Side-chain edits to a nanobody against an SRPBCC domain-containing protein

The site on this SRPBCC domain-containing protein from Micrococcaceae poses a mixed chemical problem. Its strands expose nonpolar side chains, while acidic and polar groups surround them. A binder must cover the first kind without stripping water from the second and leaving them unpartnered. All structures and outcomes here are computed, and none has been tested by experiment.

Target sequence: MTDMPLFSHAPQDKPETDAQQPNTLVRVEAIVPVDILNACEGLVDYTDLWWPRNQRLSTDPEAQLVWDENSLFEIDEQGNVYLWGHNHGSEPPLKISILLENEAFPQHIATFTFTPHGAQSTRVDIRAEAPRPNHRITSSIWRDVLQSYSTFMGNRERAQRT

Starting nanobody: QVQLQESGGGLVQAGGSLRLSCAASGSISSISIIGWYRQAPGKLRELVAAILGRRKIRYADSVKGRFTISRDNAKNTVYLQMNSLKAEDTAVYYCNALNFTIYYEEDYWGQGTQVTVSS

Predicted structure:
Amino acid sequence: MTDMPLFSHAPQDKPETDAQQPNTLVRVEAIVPVDILNACEGLVDYTDLWWPRNQRLSTDPEAQLVWDENSLFEIDEQGNVYLWGHNHGSEPPLKISILLENEAFPQHIATFTFTPHGAQSTRVDIRAEAPRPNHRITSSIWRDVLQSYSTFMGNRERAQRT
Amino acid sequence: QVQLQESGGGLVQAGGSLRLSCAASGSISSISIIGWYRQAPGKLRELVAAILGRRKIRYADSVKGRFTISRDNAKNTVYLQMNSLKAEDTAVYYCNALNFTIYYEEDYWGQGTQVTVSS
């Protein structure tokens, strides 16, 4: 089942046929061609290089997105700071979990887990959930996040060979 | 509670150099953002240079290649080395430390130090 478009208010699940989970959970996964340590590093140390620009809080193309182990924030050229969220029980290099608290992601919990997939590859799972039952999460947003990350990790691995 | 004290400002000829220091009364090793802002008369305060998280650094375009920010965690001090100074660098320079906790933001400012660059 795909999440609804952002501007669409398609109905909730059919009431009489579903003991339905809230539409507040998205799971997406990909395999990246690096080990767990490098997969985690790519997520937390290079966040600015891959997080989709159209999902950022600042409109400044020079703004930087930074994970400082406790917080995720942006800072623009003028020094304005945009707090995205806080660490929410991360256990690097196996798990990075962030409570996002901003206009784009009100009270979302995004959890990235890294599982070995052979000696040179890692399965990366994103589980995104909202703590409130009525909040909707769009899977296209998190698919784009994972796709951008995966593309970055693939390009980085190729650049490091030779 | 962290207190910040700037020093090293003064009058200097264009093309000259100054080094600003910001001494903190507590540890700065885990601060989310620490750095320097400046404000010239009649203008808004603007970012000059900041250390973001552990080691990422941001400079304003107007100072790139001329200014260098650094941090000495053992001395709880942040430095701004300013080379090739121009008249447009004349301003009050403020040290700032911003830390995010899950309960509140801690935003500390120094008193400021005047830098005047004469032509």
């Amino acid at each position: 089942m795909t999440d609804m478009p952002l501007f669409s208010h398609a109905p909730q699940d059919k009431p009489e046929t579903d003991a339905q989970q809230p539409n507040t959970l998205v799971r997406v996964e990909a395999i990246v061609p690096v080990d767990i340590l490098n997969a985690c590093e790519g997520l937390v140390d290079y966040t600015d290089l891959w997080w989709p620009r159209n999902q950022r809080l600042s409109t400044d193309p020079e703004a930087q997105l930074v994970w400082d182990e406790n917080s995720l924030f942006e800072i623009d050229e003028q020094g304005n700071v945009y707090l995205w969220g806080h660490n929410h029980g991360s256990e690097p290099p196996l798990k990075i979990s962030i409570l996002l608290e901003n206009e784009a992601f009100p009270q979302h919990i995004a959890t990235f887990t890294f599982t070995p997939h052979g000696a040179q590859s890692t399965r990366v799972d994103i589980r995104a959930e909202a703590p409130r039952p009525n909040h909707r999460i769009t899977s296209s947003i998190w698919r784009d996040v994972l796709q951008s990350y995966s593309t970055f990790m693939g390009n980085r691995e190729r650049a490091q060979r030779t | 509670q962290v207190q910040l004290q700037e020093s090293g400002g003064g009058l200097v000829q264009a093309g000259g150099s100054l080094r600003l220091s910001c001494a903190a009364s507590g540890s700065i090793s885990s601060i989310s953002i620490i750095g320097w802002y400046r404000q010239a008369p009649g203008k808004l305060r603007e970012l000059v240079a900041a250390i973001l998280g552990r080691r990422k650094i941001r400079y304003a375009d107007s100072v790139k290649g001329r200014f260098t920010i650094s941090r000495d965690n053992a001395k709880n001090t942040v430095y701004l080395q300013m080379n090739s100074l121009k008249a447009e660098d004349t301003a009050v320079y403020y040290c700032n430390a911003l830390n995010f906790t899950i309960y509140y933001e801690e935003d500390y400012w120094g008193q400021g130090t005047q830098v005047t660059v004469s032509s």

Numbering is sequential along each chain rather than by an antibody scheme. Every edit is to the binder, and each candidate is compared with the current lead, initially the starting nanobody.

For the Arg55His+Phe100Val variant, binding is predicted to be far worse. In the lead, CDR3's Phe100 covers target Ser71, Phe73, Val81 and Leu83, while CDR2's Arg55 only grazes target Asp45. The candidate cannot be placed reliably. Valine may be too small for that patch, although the edits are not separated.

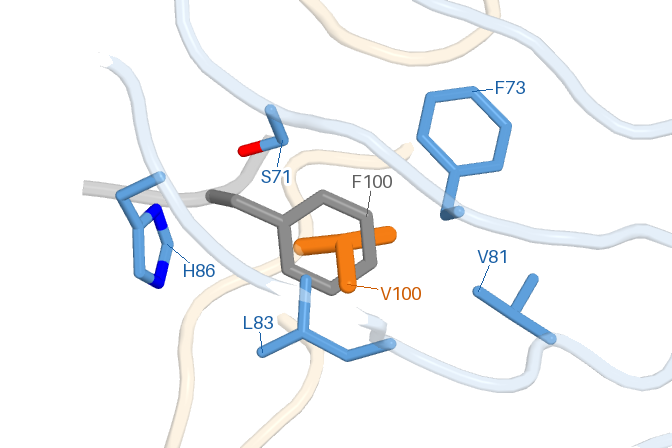
Phe100Val is shown near target Phe73, Val81 and Leu83, with the old side chain gray, the new one orange and target residues blue. Throughout, dashed lines are the polar contacts of just the one model drawn; a bond that most other predictions lack is treated as absent in the text.

Incorporating Ile33Arg+Leu52Ile is predicted to reduce affinity sharply. Ile33 in CDR1 rests on target Phe73 and Val81, and Leu52 in CDR2 on target Val66 and Ile75. No dependable pose emerges. Arginine would bring charge onto a nonpolar surface, and isoleucine's earlier branch could spoil the fit.

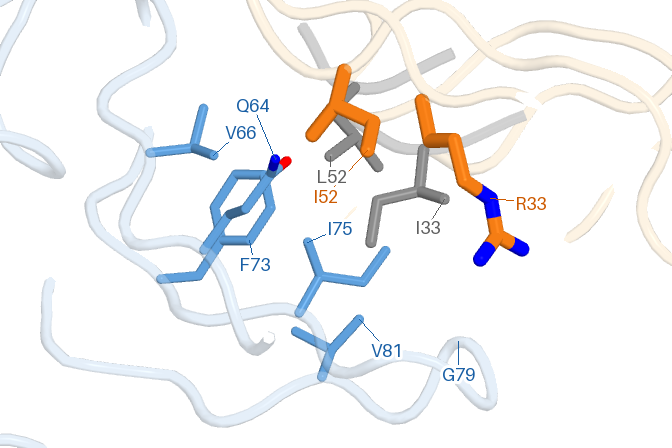
Leu52Ile and Ile33Arg are shown with target Val66, Phe73, Ile75 and Val81.

Applied to the current lead, Ser32Asn+Arg54Asn strongly disfavors binding in the model. Ser32 in CDR1 hydrogen-bonds to target Asp68, and Arg54 in CDR2 forms a salt bridge with target Glu69. Asparagine can donate hydrogen bonds but lacks arginine's charge and reach. With the pose uncertain, the cause stays open.

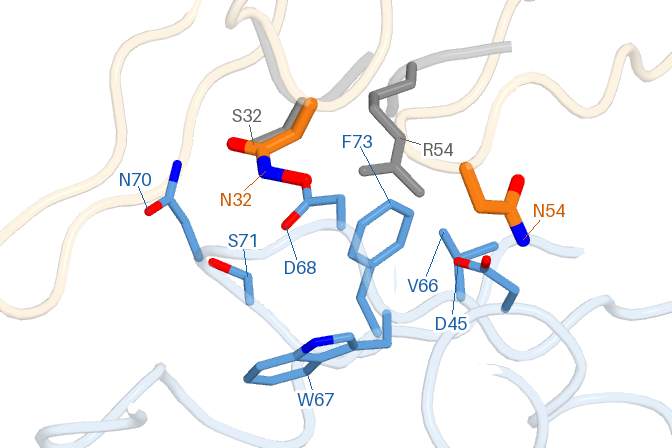
Ser32Asn and Arg54Asn are shown with target Asp68, Asn70 and Phe73.

The Arg54Phe+Arg55Gly variant is predicted to bind far worse. It removes two positive charges beside target Glu69 and Asp45, and its placement is unresolved. Phenylalanine cannot pair with a carboxylate, and glycine may loosen the loop.

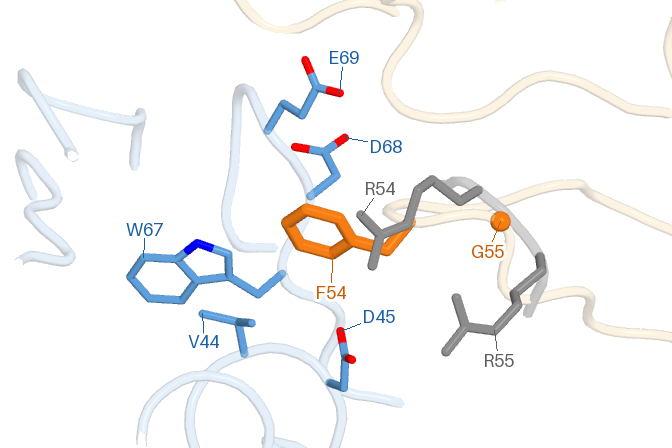
Arg54Phe and Arg55Gly are shown with target Asp45, Asp68 and Glu69.

Incorporating Leu52Val+Arg54Leu is expected to cut affinity steeply. No trustworthy complex results. Valine may fall short of target Val66 and Ile75, while leucine leaves target Glu69 without its partner. Loss of charge at binder position 54 recurs among these setbacks, but never alone.

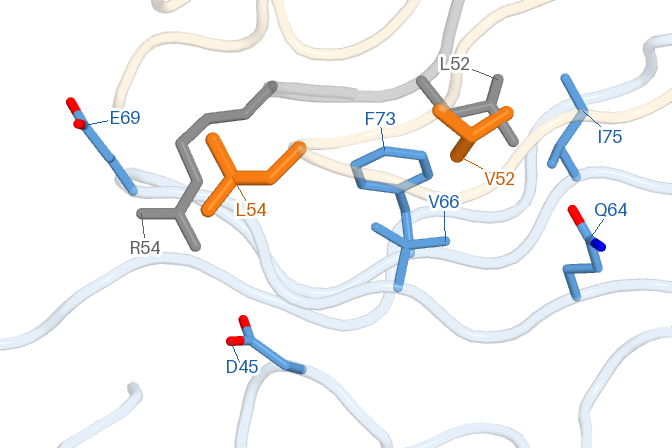
Leu52Val and Arg54Leu are shown with target Val66, Glu69 and Ile75.

Applied to the current lead, Ile33Leu+Gly53Lys+Ile57Gln+Arg58Gln is computed to disfavor binding heavily. Arg58 in CDR2 hydrogen-bonds to target Gln64 and the backbones of Glu62 and Asp76, a span glutamine is unlikely to match. Binder Gly53 and Ile57 only skim the target, whereas Ile33 sits on its nonpolar patch. Four edits and an uncertain pose leave the loss unassigned.

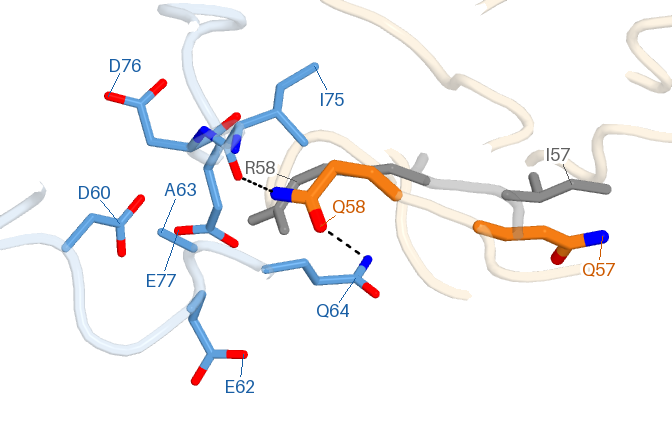
Arg58Gln and Ile57Gln are shown with target Glu62, Gln64 and Asp76.

For the Ser32Gly+Arg58Lys variant, predicted binding is worse. Glycine lacks the hydroxyl that meets target Asp68, and lysine keeps arginine's charge with fewer hydrogen-bonding groups. Either could matter, since the model settles on no clear arrangement.

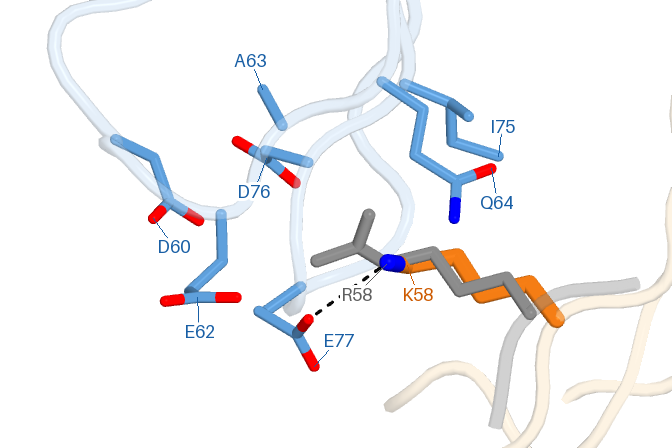
Arg58Lys is shown with target Glu62, Gln64, Asp76 and Glu77.

Incorporating Arg58Asn+Phe100Tyr is predicted to lower affinity greatly. Asparagine shortens the side chain reaching toward target Glu62 and Asp76, and tyrosine adds a hydroxyl that may be costly to bury near target Val81 and Leu83. No reliable pose is available to check either idea.

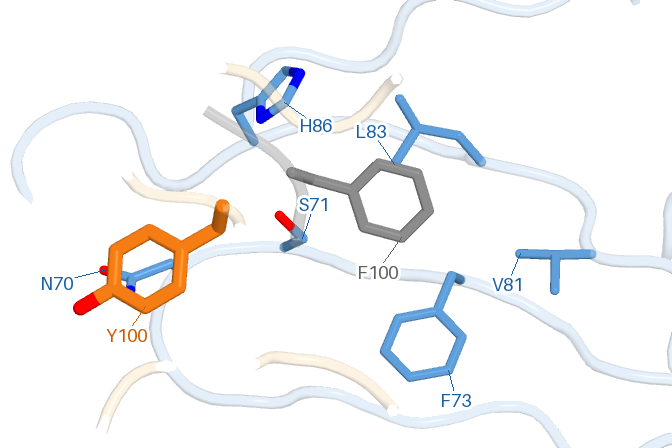
Phe100Tyr, laid onto the earlier design's pose, is shown with target Phe73, Val81 and Leu83.

Applied to the current lead, Arg58Tyr+Glu105Phe strongly disfavors predicted binding. Glu105 in CDR3 has no steady target contact, so suspicion falls on the rigid ring replacing flexible Arg58. The candidate's position is doubtful, and an indirect effect through CDR3 remains possible.

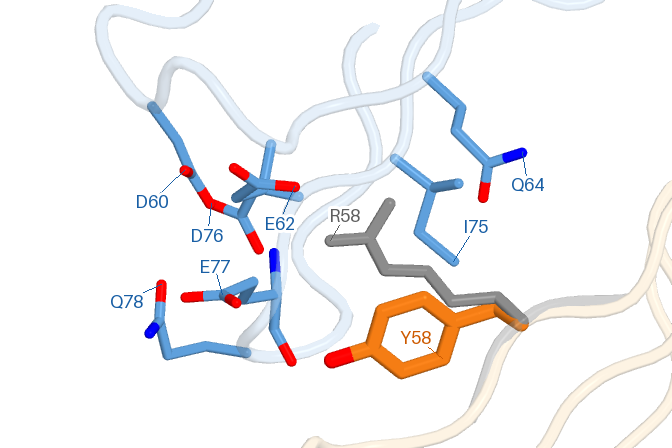
Arg58Tyr, laid onto the earlier design's pose, is shown with target Glu62, Gln64 and Asp76.

The Ile57Leu+Thr101Ser variant is predicted to bind better and becomes the current lead. Before and after, CDR2 position 57 only brushes target Gln64, and CDR3 position 101 only brushes target His86. The contacts do not explain the gain, though both edits remove beta-branching and might ease the backbone.

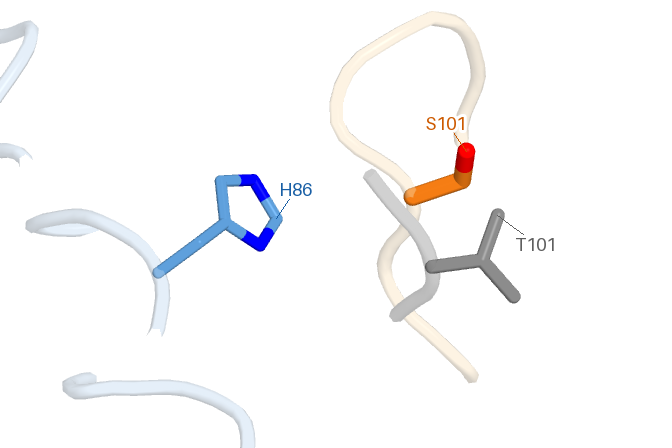
Thr101Ser is shown with target His86.

Incorporating Arg58Ser+Phe100Ser is expected to reduce affinity severely. The lead's Arg58 hydrogen-bonds to target Gln64 and the Glu62 backbone, and its Phe100 still covers the patch around target Phe73. Two serines probably leave both areas underfilled, and no credible pose is found.

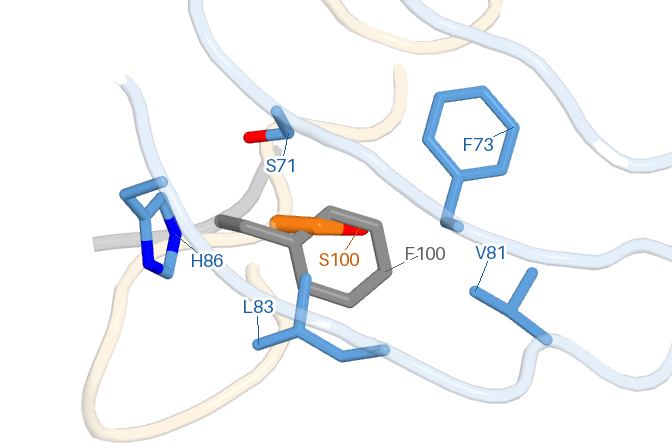
Phe100Ser is shown with target Phe73, Val81 and Leu83.

Applied to the current lead, Leu98Gln+Asp107Asn favors binding in the model, and both CDR3 edits are carried forward. Leu98 lay against target Val81, which Gln98 scarcely reaches, and binder Lys56 loses its contact with target Val66. Position 107 makes no steady contact in either form. The contacts therefore offer no explanation, although removing a negative charge may suit this acidic target.

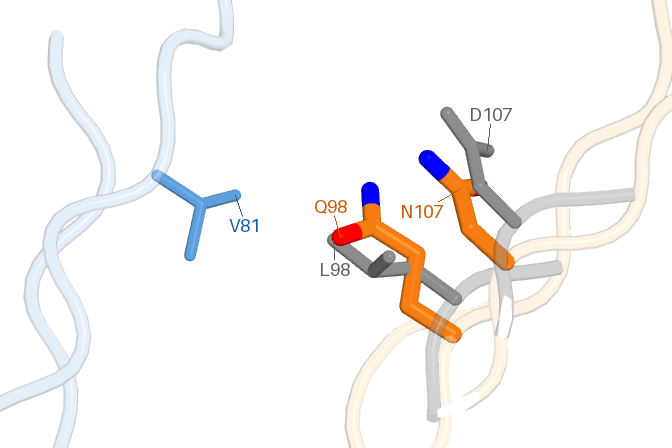
Leu98Gln and Asp107Asn are shown with target Val81.

For the Ser32Ile+Arg58Phe variant, binding is predicted to be much worse. Ser32, now also touching target Phe73, gives way to a side chain unable to hydrogen-bond with target Asp68. Phenylalanine likewise cannot keep Arg58's bonds to target Glu62 and Gln64. The pose is undetermined, and the two effects cannot be separated.

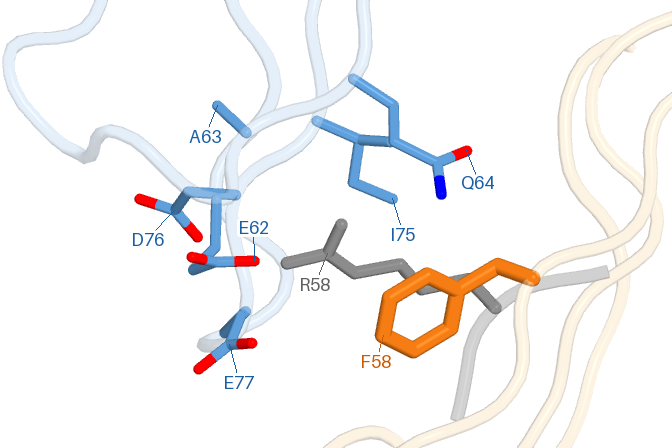
Arg58Phe is shown with target Glu62, Gln64 and Ile75.

Incorporating Leu57Phe+Arg58Met is predicted to boost affinity, and this candidate takes the lead. Met58 trades arginine's hydrogen bonds for close contact with target Gln64, Ile75 and Asp76, while Phe57 gains a backbone hydrogen bond to Gln64. Binder Ile33 now reaches target Ile75, and Arg54 lies less closely against target Glu69. Charge at position 58 thus appears dispensable here. A long, flexible chain may matter more, though the two edits share the credit.

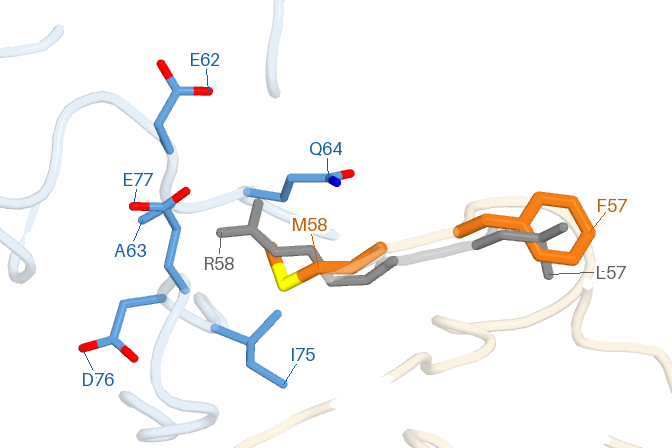
Arg58Met and Leu57Phe are shown with target Gln64, Ile75 and Asp76.

Applied to the current lead, Ser32Leu+Arg55His is computed to disfavor binding strongly. Leu32 presses against target Asp68, Ser71 and Phe73 but loses serine's hydrogen bond, plausibly covering the carboxylate without compensation. His55 also gives up the salt bridge that Arg55 makes with target Asp45 in this lead.

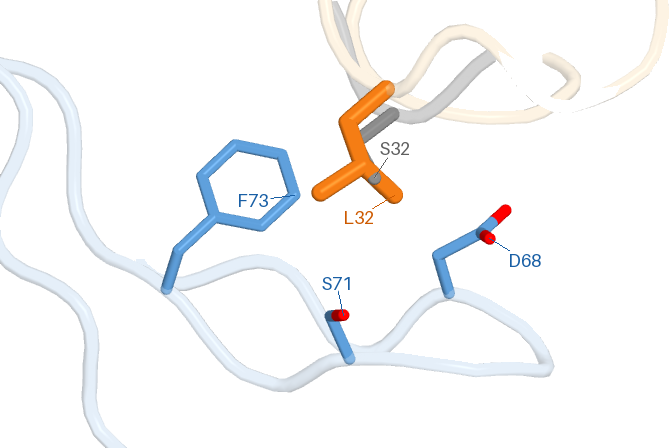
Ser32Leu is shown with target Asp68, Ser71 and Phe73.

The Ile31Met+Arg54Lys+Arg55Ser+Asn99Phe variant is predicted to bind better, and all four edits enter the lead. Lys54 stays positive but only grazes target Glu69, and Ser55 leaves target Asp45, so both salt bridges disappear. Met31 in CDR1 remains out of steady contact, while Phe99 in CDR3 newly skims target Asn70. These contacts do not account for the gain. They do suggest that neither bridge is essential, pointing toward Leu32 as the previous candidate's likelier problem.

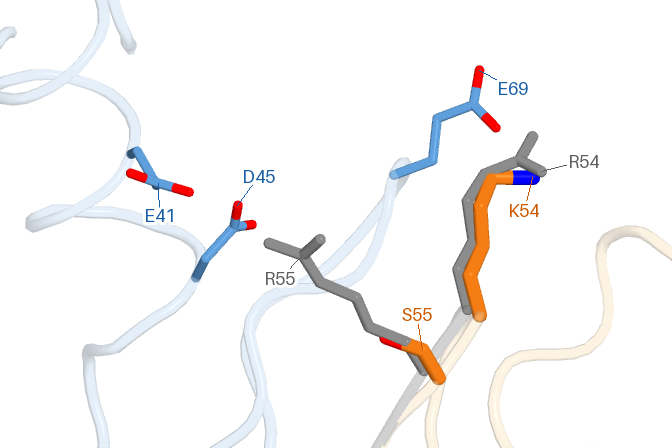
Arg55Ser and Arg54Lys are shown with target Asp45 and Glu69.

Incorporating Ser32Asn+Met58Lys is predicted to leave affinity about the same, so the lead stands. Asn32 keeps the hydrogen bond to target Asp68 and adds one to Asn70. Lys58 still lies along target Ile75 and Asp76, bonds to the Glu62 backbone and forms a salt bridge with Glu77. Binder Leu52 gains contact with target Phe73 and Phe100 a backbone bond to Asn70, but Ile33 leaves target Ile75 and Phe57 loses its bond to Gln64. Gains and losses apparently cancel.

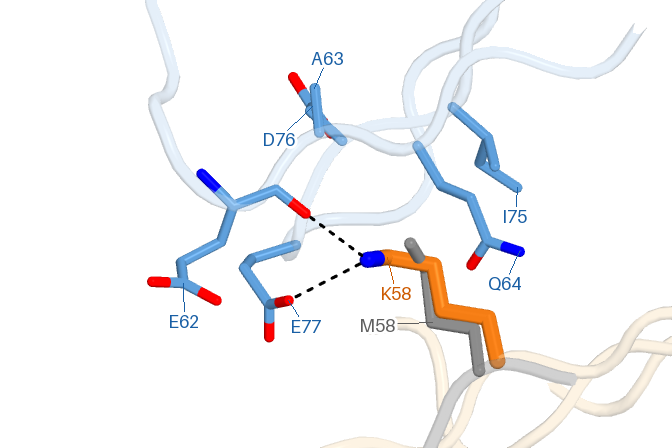
Met58Lys is shown with target Glu62, Ile75, Asp76 and Glu77.

Applied to the current lead, Ser32Tyr+Leu52Trp strongly disfavors modelled binding. Ser32 fits beside target Asp68 and Phe73, and Leu52 against target Gln64, Val66 and Ile75. Two large rings probably crowd these spaces, though no firm pose confirms it.

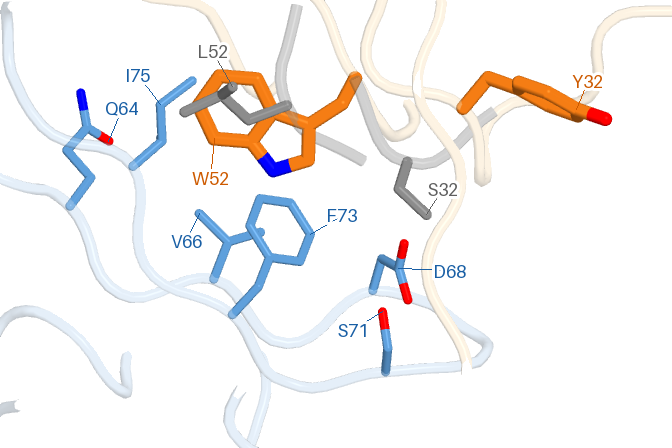
Leu52Trp and Ser32Tyr, laid onto the earlier design's pose, are shown with target Val66, Asp68, Phe73 and Ile75.

The best design overall carries Ile31Met+Arg54Lys+Arg55Ser+Ile57Phe+Arg58Met+Leu98Gln+Asn99Phe+Thr101Ser+Asp107Asn. It is predicted to bind far better than the starting nanobody, and its interface is modelled with confidence.

Final nanobody: QVQLQESGGGLVQAGGSLRLSCAASGSISSMSIIGWYRQAPGKLRELVAAILGKSKFMYADSVKGRFTISRDNAKNTVYLQMNSLKAEDTAVYYCNAQFFSIYYEENYWGQGTQVTVSS

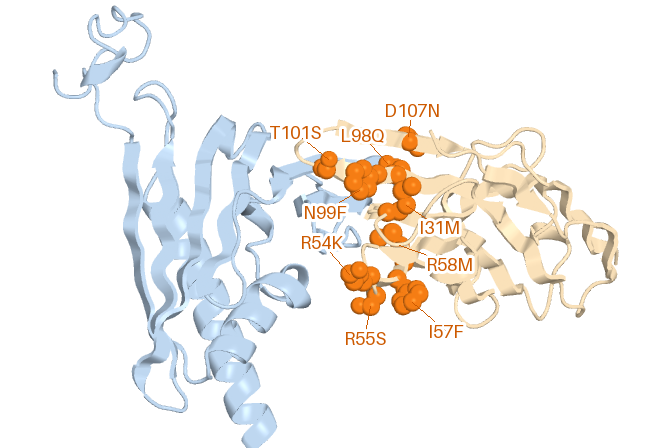
The whole final complex is shown with the target pale blue, the binder pale orange and side chains that differ from the start as orange spheres.

The predictions favor a binder that covers the target's exposed strands with well-fitted nonpolar side chains: Phe100 over Phe73, Val81 and Leu83, Ile33 over Phe73 and Ile75, and Leu52 over Gln64, Val66 and Ile75. Binder position 58 appears to need a long, flexible chain, with methionine preferred alongside Phe57 and lysine tolerated alongside Asn32. Position 32 suits a small hydrogen-bond donor facing target Asp68. Hydrogen bonds involving backbone atoms secure the rim, from binder Tyr37 to target Gly79, Lys56 to Asp45, Phe57 to Gln64, and Ser101 and Ile102 to His86.

The predictions argue against replacing binder Ile33, Leu52 or Phe100, against bulky side chains at 32, and against short or aromatic ones at 58. They also favor a positive residue at 54, even without a salt bridge. Because every candidate combines edits, these preferences are inferred from recurring patterns rather than isolated effects.